The target is human zinc finger SWIM domain-containing protein 7: MAVVLPAVVEELLSEMAAAVQESARIPDEYLLSLKFLFGSSATQALDLVDRQSITLISSPSGRRVYQVLGSSSKTYTCLASCHYCSCPAFAFSVLRKSDSILCKHLLAVYLSQVMRTCQQLSVSDKQLTDILLMEKKQEA

The starting binder is a nanobody, numbered sequentially along its chain: QLQLVESGGGLVQAGGSLRLSCTASGSSDVMGWFRQGPGKEREFVAVILKSGGRTYYVDSVKGRFTISRDNAKNTLYLQMNSLKSEDTAVYYCAAILSLDDEEAYWGKGTRVTVSS

The predicted pose of the binder on its target:
């Protein structure tokens, strides 16, 4: 099953990225639009970005994984390149075959990319594989 | 506290047009429309930003629906053309005043029925 980012979200994120490039900040109207679309999930995603809860993990092979520290101190793994998050809300959205598959963690990852504000961690290829294998075991 | 009142719903034949209106009791930077069809969850239809007049639509209505606003009258419009049976829903006006508000402001809705 191919899971895609809703077109309206892609459009908003693209325009926000352009605004950050011009003025180093996102105009409030774009943030209000995200809240209009996603309600409290947008607010929670912005809070995750503001708390610097998002870490980009990179390895020499060029593979990249985002980890998001949730409010319960539980860590969720997001694969932005294929629109995936390991959290229960994302899994439930896939099972419902929702037209708008997005969770607050993925939204936070996309916002952190726009704002260029995520923490960065470099690891070995083996360490990254271990992280991905842990996520695979939790899915079983 | 913001009050939103929708009007303009009704019964229309497929291929027809309707124009919905929503009058707000005050100014809002972001206003838009959601709809809820029979047995479905409420879904996003369109949103318009006060500054710059930027608009965004769900894919299923692009090219057929046009959202607009009259800021002097605090009124939001949705022009619906080339209506299809799947557009049958209760249409809700919604607005966001602040990132700090816990919830959006919602109207009571106006019913649109598209007959084939």

All structures here, and all verdicts on whether a mutation helps or harms binding, are computed rather than measured.

## Variant 1: I96L

I96L, early in the binder's CDR3, is predicted to be neutral, so the starting design remains the running best. Ile96 rests against target Phe36, and leucine keeps that contact while also reaching target Lys35. Elsewhere, contacts are both gained and lost. Either aliphatic side chain seems to suit the aromatic ring.

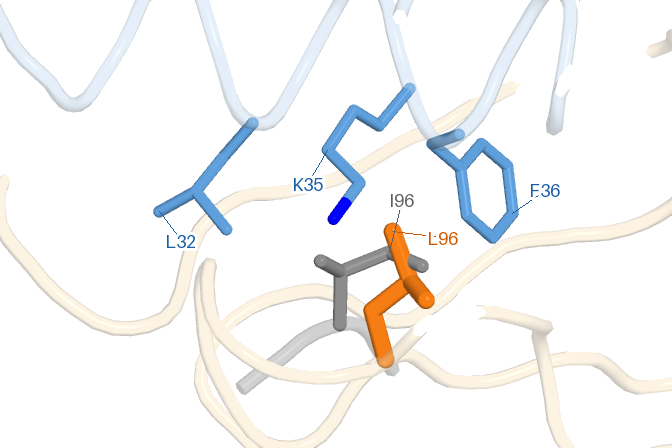
I96L beside target Leu32, Lys35 and Phe36, with the old side chain in gray, the new one in orange and target residues in blue. In every panel, a dashed line is a polar contact in that particular model; the text counts only contacts that most of the models share.

## Variant 2: V30L

V30L, in CDR1, is predicted to weaken binding severely and is dropped. Val30 sits against target Leu32 and Phe36, whereas the leucine variant cannot be placed reliably on the target. Both residues are hydrophobic, so shape is the likely problem: leucine branches farther from the backbone and may not fit the same space.

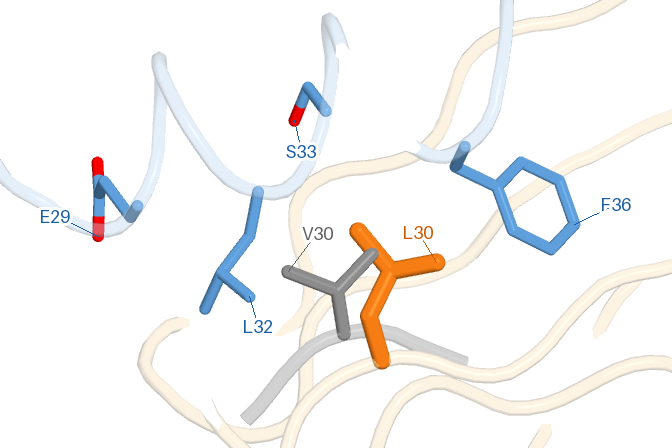
V30L with target Glu29, Leu32, Ser33 and Phe36.

## Variant 3: R54V

The CDR2 mutation R54V is predicted to be deleterious, and arginine stays. Arg54 lies against target Tyr30 and hydrogen-bonds to it. With valine, no dependable binding arrangement emerges. A short nonpolar side chain probably lacks the reach and polar groups that this site favors.

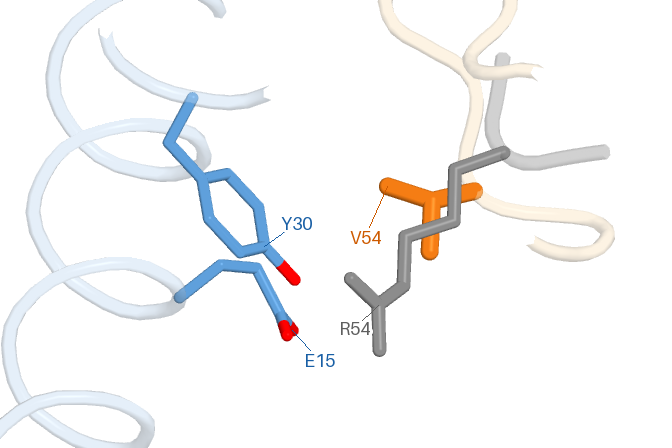
R54V near target Glu15 and Tyr30.

## Variant 4: S51R

S51R, also in CDR2, is predicted to leave binding unchanged and is not kept. Arginine preserves the backbone hydrogen bond to target Glu29 and adds packing and a salt bridge there. These gains may be offset, since binder Asp29 now lies near that same acid and binder Leu49 loses contact with it.

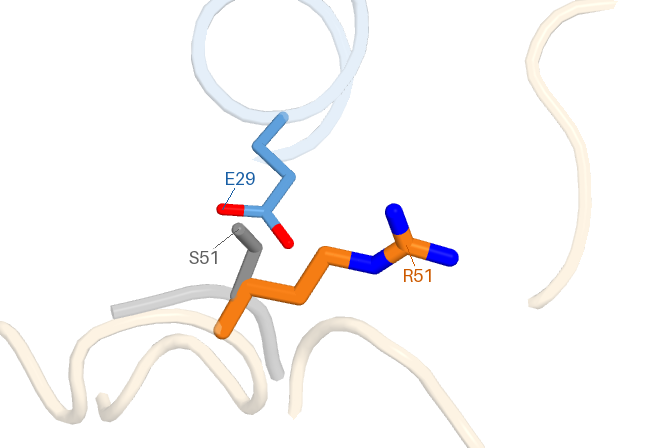
S51R next to target Glu29.

## Variant 5: D29E

D29E, in CDR1, is predicted to strengthen binding and becomes the running best. Binder Asp29 only grazes target Leu32, while glutamate packs against it, plausibly through its extra methylene. Binder Glu41 also gains contacts with target Arg96 and Ser98, and binder Leu99 with target Asp28, although binder Ser51 loses its backbone hydrogen bond. The benefit may therefore extend beyond the mutated site.

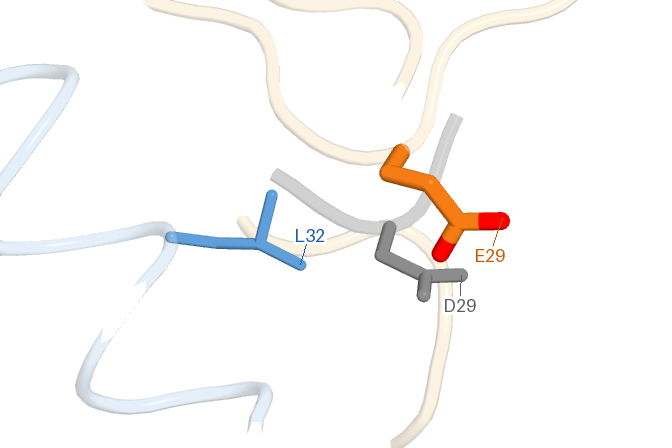
D29E alongside target Leu32.

## Variant 6: L99M

In CDR3, L99M is predicted to diminish binding, so leucine is retained. Leu99 lies across target Asp28, Leu31 and Leu32 and makes a backbone hydrogen bond to target Lys35. Methionine keeps most of this but trades the Asp28 contact for packing against Lys35, and binder Glu41 loses the contacts it had just gained. Compact, branched leucine may fill this patch better than a flexible chain.

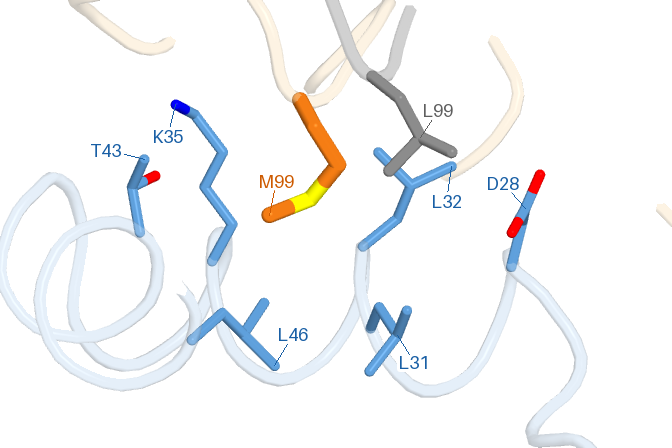
L99M among target Asp28, Leu31, Leu32 and Lys35.

## Variant 7: E29Q

E29Q is predicted to be neutral, and the running best keeps glutamate. Glutamine meets target Leu32 just as glutamate does. Taken with D29E, this suggests that length matters more than charge at binder position 29. Binder Glu41 loses its interactions with target Arg96 and Ser98 at no evident cost, which argues against their being essential.

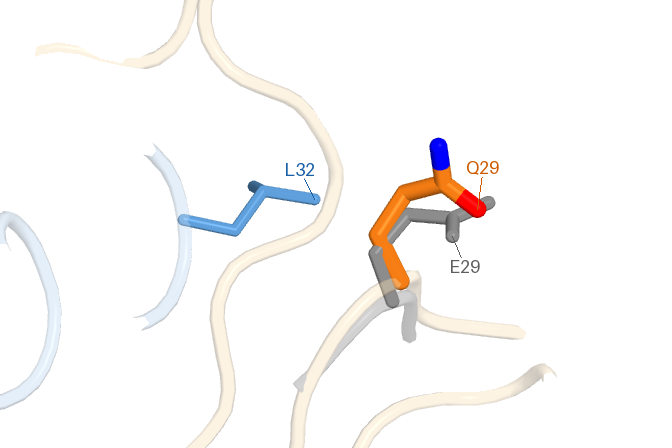
E29Q beside target Leu32.

## Variant 8: M31Y

M31Y, at the end of CDR1, is predicted to weaken binding and is discarded. Neither methionine nor tyrosine does more than brush target Phe36. Among other shifts, however, binder Glu29 leaves target Leu32 and approaches the like-charged target Glu29. The bulky ring may act indirectly by displacing the loop.

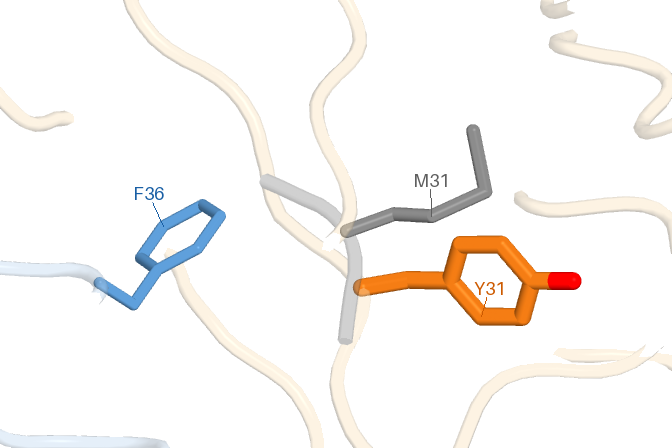
M31Y with target Phe36.

## Variant 9: Y56H/D101E

Y56H/D101E, which alters the CDR2 flank and CDR3 together, is predicted to be deleterious and is not carried forward. Tyr56 covers target Val8, Glu11, Leu12 and Glu15 and hydrogen-bonds to Glu15. The smaller histidine adds a hydrogen bond to Glu11 but gives up packing against Glu15. Binder residue 101 keeps its backbone hydrogen bond to target Lys35. Reduced coverage of the helix is a plausible cause, though other contacts also move and neither mutation is tested alone here.

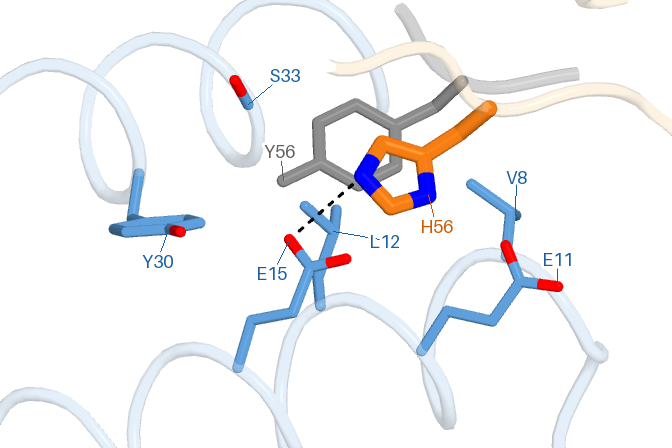
Y56H facing target Val8, Glu11, Leu12 and Glu15.

## Variant 10: V30I

V30I is predicted to boost binding slightly, and it joins D29E in the running best. Isoleucine keeps valine's contacts with target Leu32 and Phe36, while binder Arg54 gains packing against target Tyr30. Unlike leucine, isoleucine shares valine's branch at the beta carbon, so it may add hydrophobic surface while preserving the fit near the backbone.

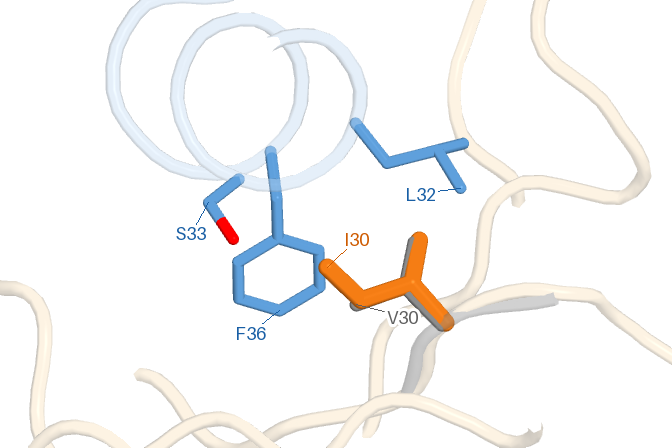
V30I with target Leu32, Ser33 and Phe36.

## Variant 11: S51K/D101E

The pair S51K/D101E is predicted to be slightly beneficial, and both mutations enter the running best. Neither serine nor lysine at binder position 51 has a persistent target contact in this background, and either acid at 101 makes the backbone hydrogen bond to target Lys35. The contacts do not explain the gain.

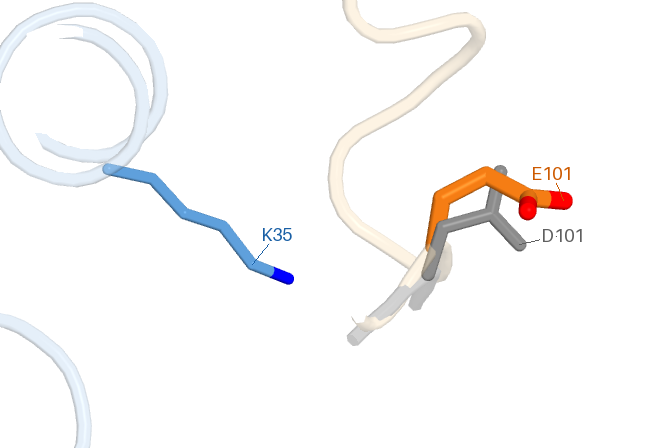
D101E near target Lys35.

## Variant 12: E29I/L99Y

E29I/L99Y, spanning CDR1 and CDR3, is predicted to diminish binding sharply and is rejected. In the running best, binder Glu29 and Leu99 converge on target Leu32, with Leu99 also covering target Asp28 and Leu31. The variant yields no trustworthy model of the complex. Tyrosine may be too large for this patch, or isoleucine may distort CDR1, but their effects cannot be separated.

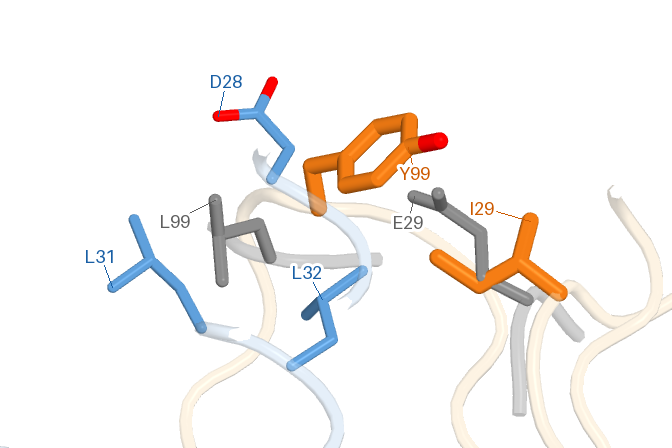
E29I/L99Y around target Asp28, Leu31 and Leu32.

## Variant 13: A94H

At the base of CDR3, A94H is predicted to be neutral, so alanine stays. Both side chains contact target Phe36, and binder Glu41 gains a hydrogen bond to target Ser98. There appears to be room for a ring here, but no clear reward for adding one.

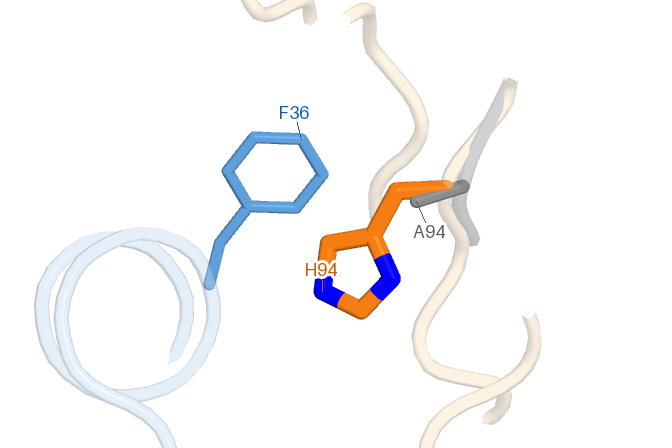
A94H next to target Phe36.

## Variant 14: E101D

The reversion E101D is predicted to preserve binding, and the running best retains Glu101. The backbone hydrogen bond to target Lys35 persists, although binder Tyr56 loses its packing against target Glu15. Since the two acids seem interchangeable, S51K probably accounts for the small gain in variant 11, and Y56H for the loss in variant 9.

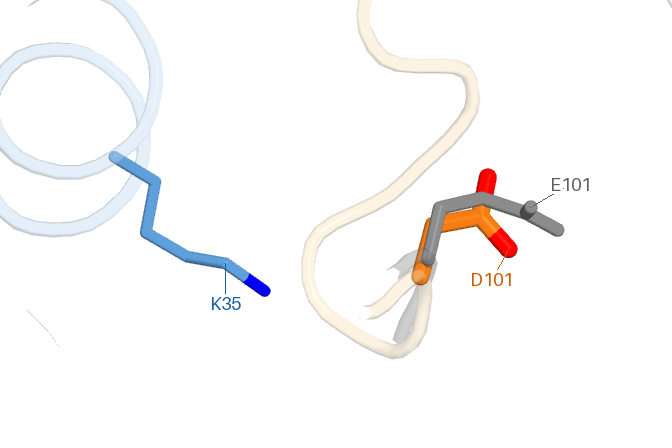
E101D beside target Lys35.

## Variant 15: D100E/E102D

Swapping two CDR3 acids with D100E/E102D is predicted to make little difference, and neither mutation is adopted. Binder residue 100 goes from having no stable contact to skimming target Lys35, while residue 102 goes from a marginal contact to a salt bridge with that lysine. Competition from water may limit what such an ion pair contributes.

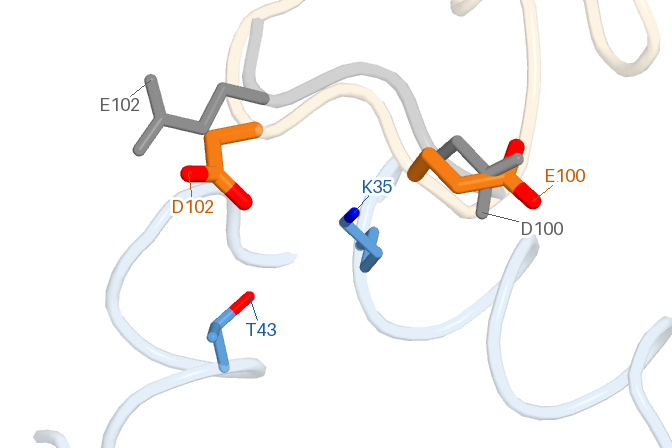
D100E/E102D with target Lys35 and Thr43.

## Variant 16: A95V

A95V, at the start of CDR3, is predicted to be neutral and leaves the running best as it is. Alanine and valine both make only glancing contact with target Phe36, so the added bulk probably does little for the interface. A hydrogen bond from binder Glu41 to target Ser98 again appears without a clear benefit.

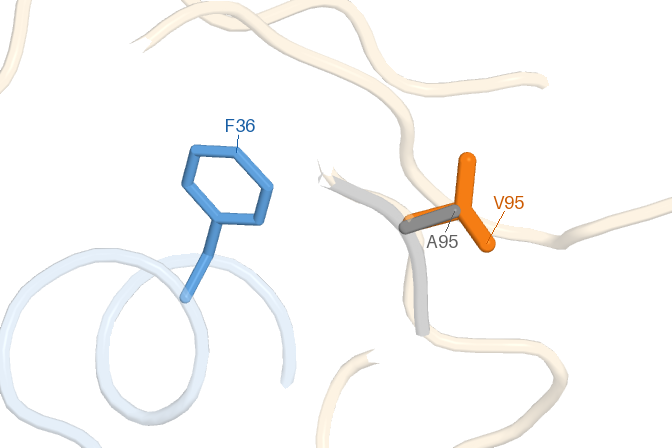
A95V near target Phe36.

## The final design

The best design overall carries D29E/V30I/S51K/D101E: QLQLVESGGGLVQAGGSLRLSCTASGSSEIMGWFRQGPGKEREFVAVILKKGGRTYYVDSVKGRFTISRDNAKNTLYLQMNSLKSEDTAVYYCAAILSLDEEEAYWGKGTRVTVSS

It is predicted to bind far better than the starting design, with moderate confidence in the modelled interface.

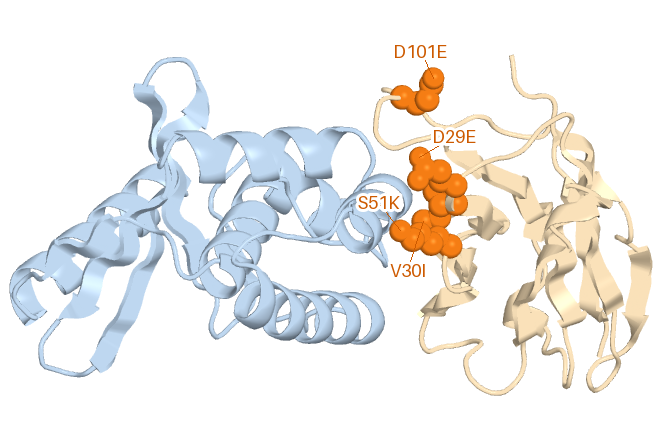
The final complex, with the target in pale blue, the binder in pale orange and the side chains of D29E/V30I/S51K/D101E as orange spheres.

## What the target wants from a binder

The predictions favor closely fitted hydrophobic packing around target Leu32 and Phe36. Binder Ile30, Phe34, Phe44, Val47, Ala94 and Ile96 surround Phe36, while binder Glu29, Ile30 and Leu99 meet Leu32. Binder position 30 does best with a beta-branched side chain, isoleucine slightly ahead of valine. Position 29 favors the reach of glutamate or glutamine, and position 99 favors leucine. Histidine at 94, valine at 95 and leucine at 96 are tolerated.

On the target helix bearing Val8, Glu11, Leu12 and Glu15, the models favor binder Tyr56, which offers both a broad ring and a hydroxyl. Nearby, binder Arg54 supplies a long, cationic side chain that pairs with target Glu15 and lies against target Tyr30. Binder residues 99 and 101 hold target Lys35 through backbone hydrogen bonds, and either acid serves at 101. Lysine at binder position 51 may help slightly, for reasons that remain unclear.

The predictions argue against V30L, M31Y, R54V and L99M, against the pair E29I/L99Y, and probably against Y56H. Added salt bridges to target Glu29 or Lys35 bring no clear predicted gain, whereas modest extensions of side chains already beside target Leu32 do.